Client: How does an antibody grip a site where hydrophobic helix side chains lie among glutamines, exposed loop backbone and charges of both signs? The target is mitochondrial Cx9C motif-containing protein 4 from Pezizomycotina.

Target: MGISIEEAVKQDPPCHSKACAIQDCIQKNGFDESKCQQQIDALYACCAEFYRLRGRDARSVSCPKPNLLDLKIKQRKEERESGGGSSPKETKKQ

Starting Fv: VH: QVQLVQSGAEVKKPGASVKVSCKASGYTFGSYYMHWVRQAPGQGLEWMGYIVTFNDYTKYNEKFKGKATMTSDTSASTAYMELSSLRSDDTAVYYCARSPLILMLEFDYWGQGTTVTVSS VL: DIVMTQSPSTLSASVGDRVTITCKASQSGGRRVAWYQQKPGKAPKLLISDADELQSGVPSRFSGSGSGTEFTLTISSLQPDDFATYFCQQDSGGLYTFGQGTKLEIK

Folding the sequences together gives this model.
Amino acid sequence: MGISIEEAVKQDPPCHSKACAIQDCIQKNGFDESKCQQQIDALYACCAEFYRLRGRDARSVSCPKPNLLDLKIKQRKEERESGGGSSPKETKKQ
Amino acid sequence: QVQLVQSGAEVKKPGASVKVSCKASGYTFGSYYMHWVRQAPGQGLEWMGYIVTFNDYTKYNEKFKGKATMTSDTSASTAYMELSSLRSDDTAVYYCARSPLILMLEFDYWGQGTTVTVSS
Amino acid sequence: DIVMTQSPSTLSASVGDRVTITCKASQSGGRRVAWYQQKPGKAPKLLISDADELQSGVPSRFSGSGSGTEFTLTISSLQPDDFATYFCQQDSGGLYTFGQGTKLEIK
């Protein structure tokens, strides 16, 4: 939702609007990040594209560093494949 | 070249108020939270709250609601914190510090601190 | 809501020692833990984010570990520049909490 990933990676900082969308969602939902997964997933997708285009040494304040991003995307994929309720609570970021 | 430069030391009497400024440079001001952190003499760090500089949303540590008011002026890249009804136990160094918006816990740049002294 | 309890409160050590500082959270916030170093009269300096991610320019003798409610900061071979006060920090629910600090003193 919002602007496309192609447009968002060109922002300054890259992916800024996707981070802002998460902030807006969290404010509306009592800081319960679990109610903002769609917006968080959209940021991760934008950040993955940013690193693909600019290389893994590139940085954006809106994006987790590449290794953490990879972990988060993998954990999110596993959650969706297992029905969304079985992930360990132990993660690098959450 | 990221810098957070705070206003100078203040000496106040009980009952007065003080407004501390934190001028940011070297980065996009709206891309970060601005936090305020207190350190009383000889004590540890105490988080007071933050302002979201792109929409002016504020989140306070409950302890400081009614004591602290946080604002920002985006055109000046400056955050402010006002303390009201000062008491002697408000004597402390007050820091501003930035962090990325959500998902990451990194106060990577801090202001130099502003000493506020409250004495009769 | 989160209370962060550091131990020890004061640690005396010699140059070359391996030292460990522990931080326990009253509630699990995952691995959202940062560590800061503070020298007298100076603002804190970020050392480690995300429990174990060393910040740029921080010497490799610093490391972090842990998950859930227990986290550690380790200095593998203490140097003179490392005598300072150390703070852990966590966030949860939009709130931020520092540990009470650990003062690392020369023996």

Consultant: It has to cover nonpolar surface while finding partners for the polar groups it buries. Every structure and outcome here is computed, with no experimental confirmation.

HC and LC mark heavy and light chain residues, numbered sequentially along each chain; untagged residues are the target's. Each trial modifies the parent sequence, meaning the best design so far.

Client: Trial 1 is HC M104R + LC Q55E. The methionine rests against Cys63 and Pro64, and the glutamine grazes Lys65.

Consultant: The pair is predicted to strengthen binding and is carried forward. HC Arg104 hydrogen-bonds to the backbone of Ser60, Val61 and Cys63, while LC Glu55 makes no lasting contact. Arginine plausibly suits the loop's carbonyls, though neither substitution is tested alone.

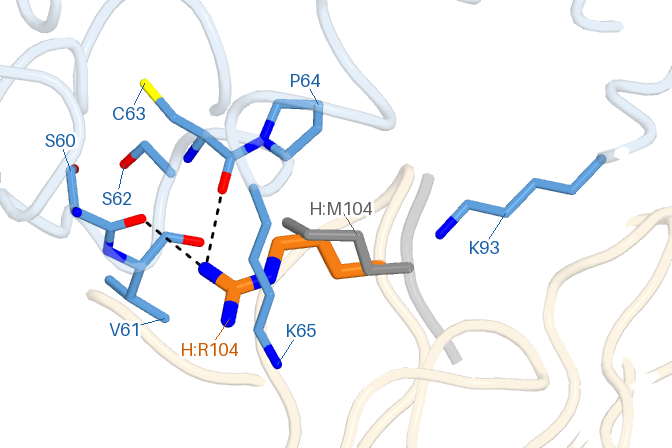
HC M104R beside target Ser60, Val61 and Cys63, with the old side chain gray, the new one orange and target residues blue. Dashes in these pictures mark polar contacts in a single prediction; the text follows the consensus of the predictions, so the two can differ.

Client: What about LC G29R + D52Y + G93F? The aspartate pairs with Lys93, LC Gly93 brushes Phe31, and LC Gly29 has no regular partner.

Consultant: Predicted affinity is lower. The new side chains gain little contact, and the salt bridge to Lys93 disappears, as does that between LC Arg32 and Glu33. Lost charge pairing may be the cost.

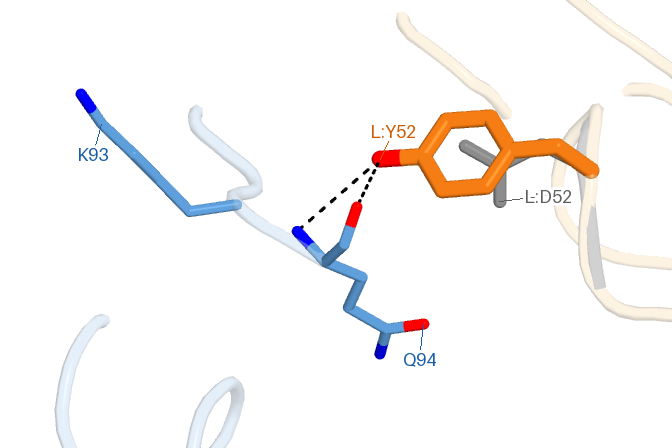
LC D52Y near target Lys93 and Gln94, with the old binder overlaid on the new pose.

Client: Trial 3 is HC G30H + V52N. The glycine skims His16, and the valine lies against Gln23.

Consultant: This is predicted to bind far worse. No reliable bound arrangement emerges, so contacts cannot explain why.

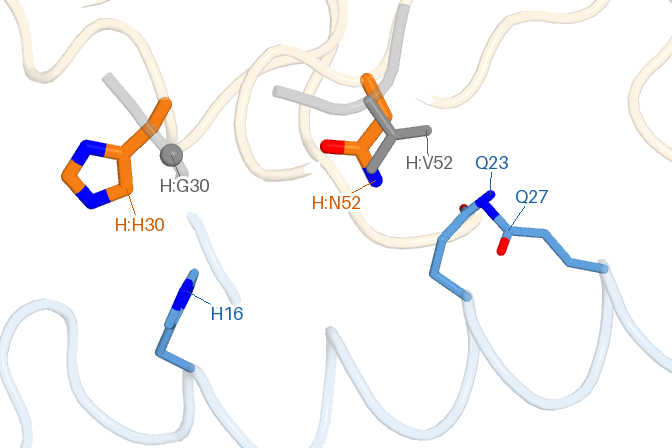
HC G30H + V52N with target His16, Gln23 and Gln27.

Client: And HC R104V + LC G29K + LC D50S? The arginine holds the loop backbone, the glycine is free, and the aspartate just reaches Leu68.

Consultant: Predicted affinity is about the same, so the parent sequence stays. HC Val104 gives up the backbone bonds, but HC Ser31 bonds to His16 and HC Ile102 reaches Leu43 and Ser62. These gains may compensate, and the arginine appears replaceable.

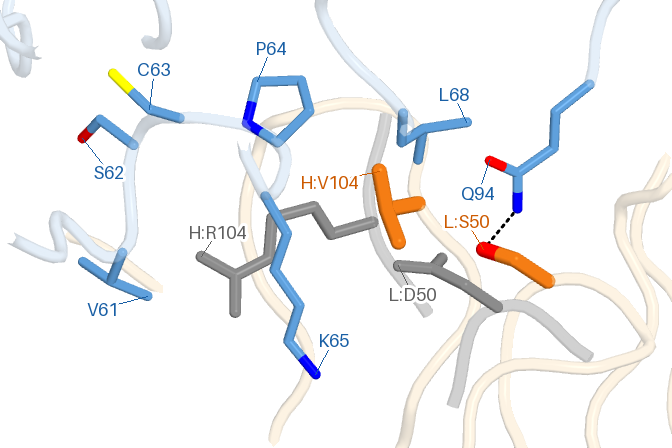
HC R104V + LC D50S near target Val61, Cys63 and Leu68.

Client: Trial 5 is HC I102A + LC G94Y. The isoleucine touches helix residues Ile22 and Ile26, and the glycine grazes Phe31.

Consultant: Predicted affinity is far higher, and this becomes the parent sequence. LC Tyr94 covers Ile26, Phe31 and Glu33, hydrogen-bonding to the glutamate, while HC Ala102 keeps Ile22. Shrinking one CDR3 side chain may make room for the ring on the other, but their contributions are not separated.

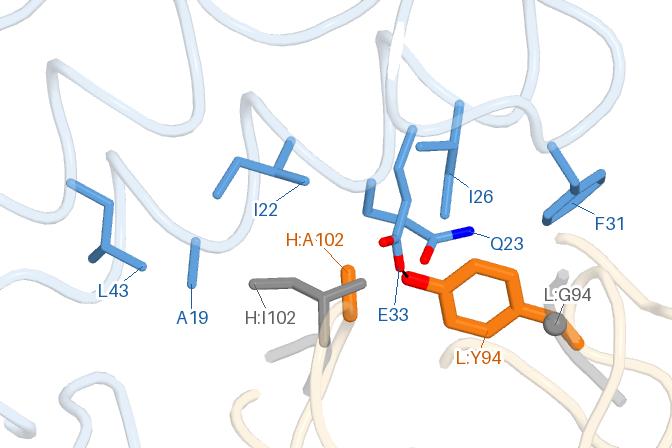
HC I102A + LC G94Y among target Ile22, Ile26, Phe31 and Glu33.

Client: How does HC P100Y + LC E53D fare? The proline sits on Val61, and the glutamate pairs with Lys65.

Consultant: It is predicted to weaken binding. HC Tyr100 contacts Pro13, Ala19 and Val61 and hydrogen-bonds to His16 and Ser62, while LC Asp53 keeps the salt bridge. However, HC Ser31, Tyr32 and Val52 all lose contacts, so accommodating the ring may cost more than it returns.

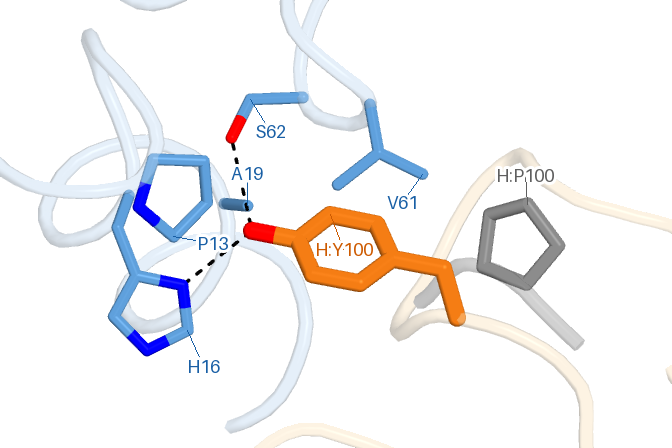
HC P100Y among target Pro13, His16, Ala19, Val61 and Ser62.

Client: Trial 7 is LC R32Y + D91S. The arginine forms a salt bridge with Glu33, and the aspartate has no stable target contact.

Consultant: The design is predicted to bind far worse. LC Tyr32 lies against Leu68 instead, and the bridges to Glu33 and Lys65 both vanish. A neutral ring probably cannot replace the arginine's charge.

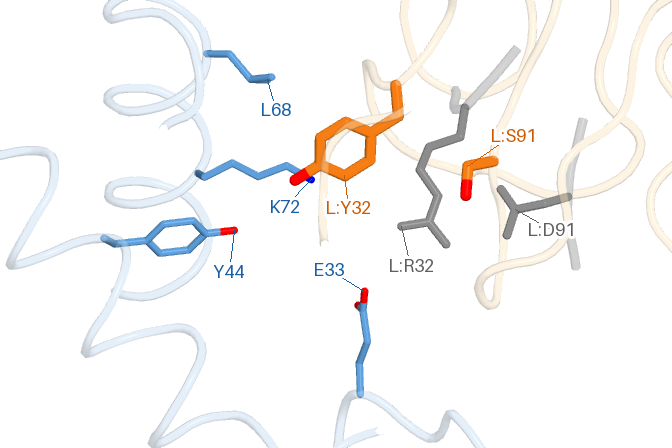
LC R32Y + D91S with target Glu33, Tyr44 and Leu68.

Client: What of HC Y32R + P100E? Both original residues lean on Val61.

Consultant: Predicted affinity is much lower. Both replacements still touch Val61, but HC Arg104 loses its bond to that residue's backbone. Burying charges beside a nonpolar side chain is a likely penalty.

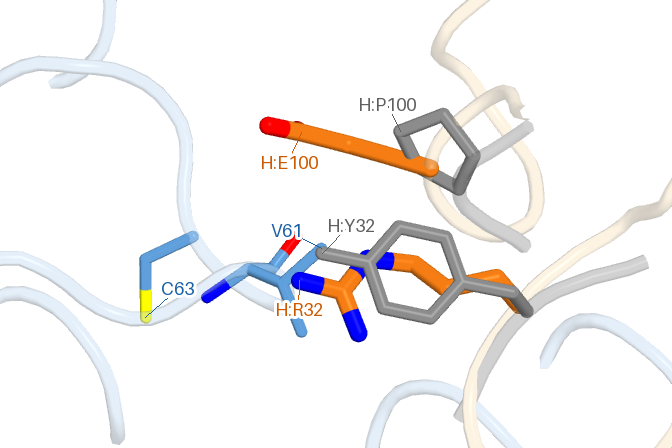
HC Y32R + P100E beside target Val61 and Cys63.

Client: Trial 9 is HC F54A + LC R32Y. The phenylalanine covers Cys20 and Gln23, and the arginine pairs with Glu33.

Consultant: This is predicted to weaken binding greatly. HC Ala54 loses touch with the target, LC Tyr32 again meets Leu68, and the antibody shifts, breaking the bond from HC Asn55 to Gln27. New bonds to Lys65 apparently cannot offset the losses.

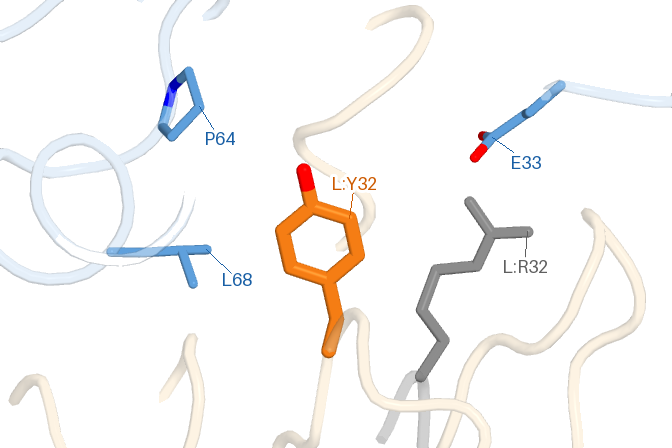
LC R32Y with target Glu33, Pro64 and Leu68.

Client: And HC Y33L + HC P100Y + LC E53D? The old tyrosine hydrogen-bonds to Gln23, the proline touches Val61, and the glutamate pairs with Lys65.

Consultant: The combination is predicted to bind better and becomes the parent sequence. It differs from trial 6 only by HC Y33L, so that substitution turns the result around. HC Tyr100 makes the same contacts as there, while Gln23 now rests against HC Leu33 and hydrogen-bonds to HC Tyr50 and the HC Ala102 backbone. The smaller leucine may let Gln23 settle among these partners.

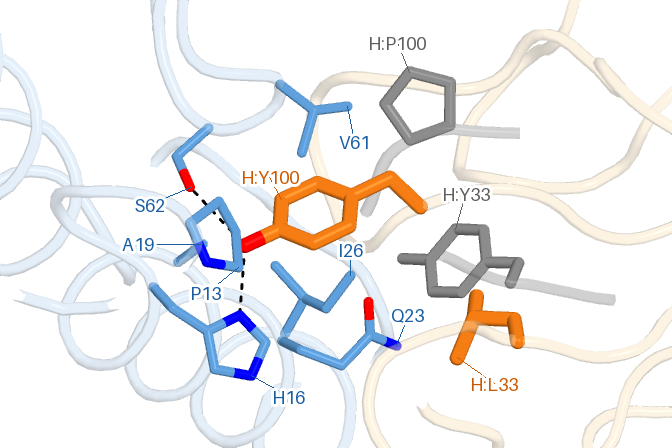
HC Y33L + P100Y with target His16, Gln23 and Ser62.

Client: Trial 11 is HC L33F + LC R32H. The leucine touches Gln23, and the arginine bridges to Glu33.

Consultant: Predicted affinity is far lower. HC Phe33 still meets Gln23, but the HC Tyr50 bond is gone, and LC His32 finds no steady partner. Crowding at Gln23, the missing salt bridge or both could be responsible.

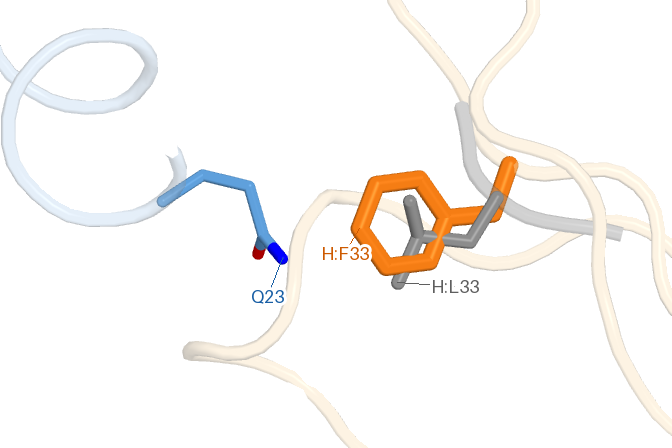
HC L33F beside target Gln23.

Client: What happens with HC L101I + A102V? The leucine contacts Ala19 and Cys20, and the alanine nestles against Ile22, Gln23 and Ile26.

Consultant: They are predicted to weaken binding. Both positions keep their contacts and the valine adds Ala19, yet HC Leu33 leaves Gln23 and HC Leu103 leaves Ile40. Branching close to the backbone may push neighbors out of place.

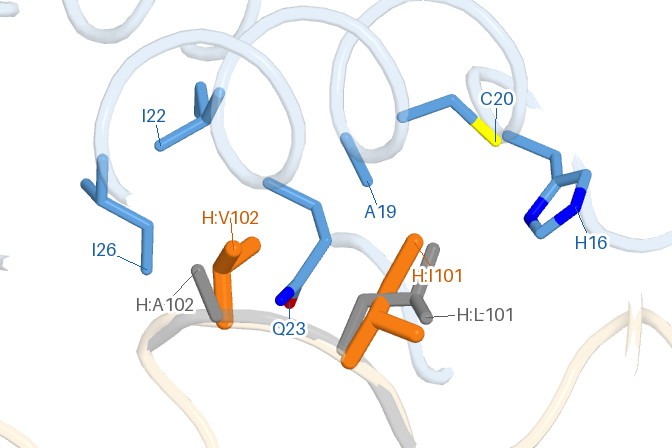
HC L101I + A102V along target Ala19, Cys20, Ile22, Gln23 and Ile26.

Client: Trial 13 is HC L33H + LC R32K, again replacing partners of Gln23 and Glu33.

Consultant: It is predicted to bind much worse. Each replacement only grazes its partner, the HC Tyr50 bond is lost, and HC Ala102 loses helix contacts. Positive charge alone may not suffice at LC position 32, although the histidine confounds that reading.

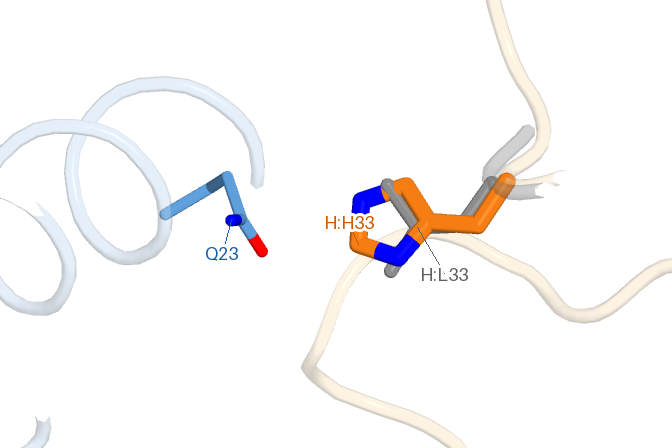
HC L33H beside target Gln23.

Client: How about LC G30H + D53Q? The glycine has no lasting contact, and the aspartate pairs with Lys65.

Consultant: Predicted binding is essentially unchanged, and the parent sequence is kept. LC His30 brushes Glu90, and LC Gln53 only skims Lys65. That salt bridge therefore seems to contribute little.

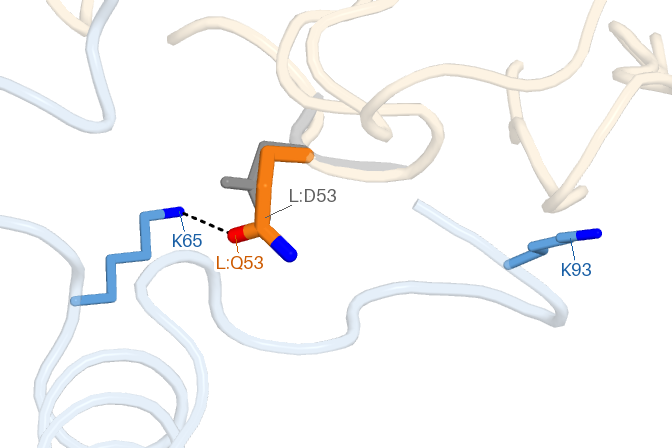
LC D53Q near target Lys65 and Lys93.

Client: Trial 15 is HC L33N + HC Y57W + LC Y94E. The leucine touches Gln23, HC Tyr57 covers Gln27 and Phe31, and LC Tyr94 spans Ile26, Phe31 and Glu33.

Consultant: Predicted affinity is lower. The antibody shifts, and although HC Trp57 keeps its partners, HC Asn33 hardly reaches Gln23 and the HC Tyr50 bond breaks. LC Glu94 retains only Phe31, perhaps because a carboxylate covers nonpolar surface poorly and repels Glu33.

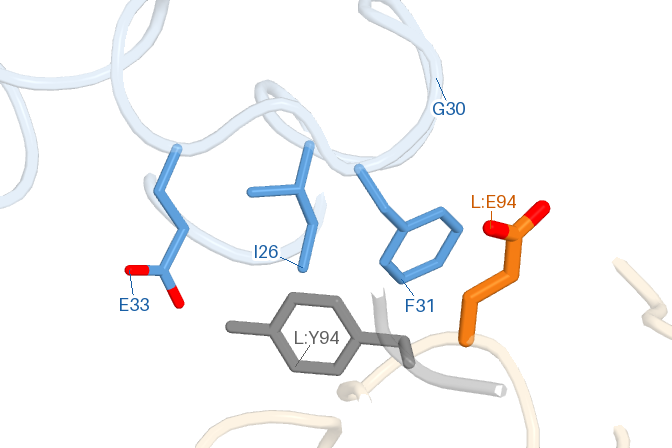
LC Y94E among target Ile26, Phe31 and Glu33.

Client: Which design comes out best overall?

Consultant: The one from trial 10, predicted to bind far better than the start. It carries HC Y33L + P100Y + I102A + M104R and LC E53D + Q55E + G94Y.

Final Fv: VH: QVQLVQSGAEVKKPGASVKVSCKASGYTFGSYLMHWVRQAPGQGLEWMGYIVTFNDYTKYNEKFKGKATMTSDTSASTAYMELSSLRSDDTAVYYCARSYLALRLEFDYWGQGTTVTVSS VL: DIVMTQSPSTLSASVGDRVTITCKASQSGGRRVAWYQQKPGKAPKLLISDADDLESGVPSRFSGSGSGTEFTLTISSLQPDDFATYFCQQDSGYLYTFGQGTKLEIK

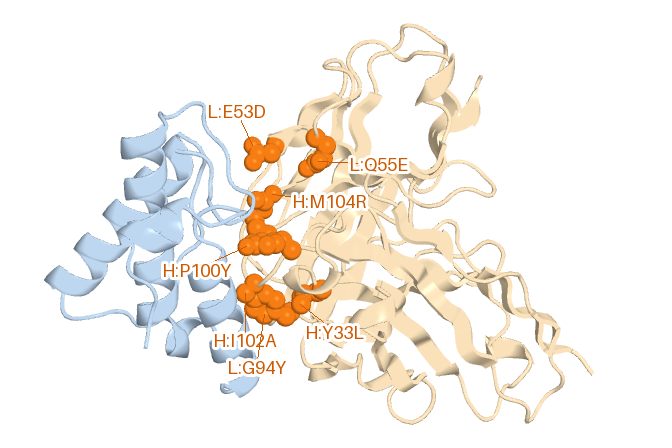
The final complex, with the target pale blue, the binder pale orange and side chains that differ from the start as orange spheres.

Client: So what does this target want from a binder?

Consultant: The predictions favor a heavy chain CDR3 fitted closely to the helices, with HC Leu101, a small HC Ala102 and HC Leu103. They favor LC Tyr94 over Ile26 and Phe31, and LC Arg32 facing Glu33. HC Tyr100 is favored in company with HC Leu33, which appears to let HC Tyr50 reach Gln23. The charges at HC position 104 and LC position 53 look negotiable.

They disfavor replacing LC Arg32, adding charges at HC positions 32 and 100, beta-branching at HC positions 101 and 102, and an acid at LC position 94. Each of these cautions is inferred from combined substitutions.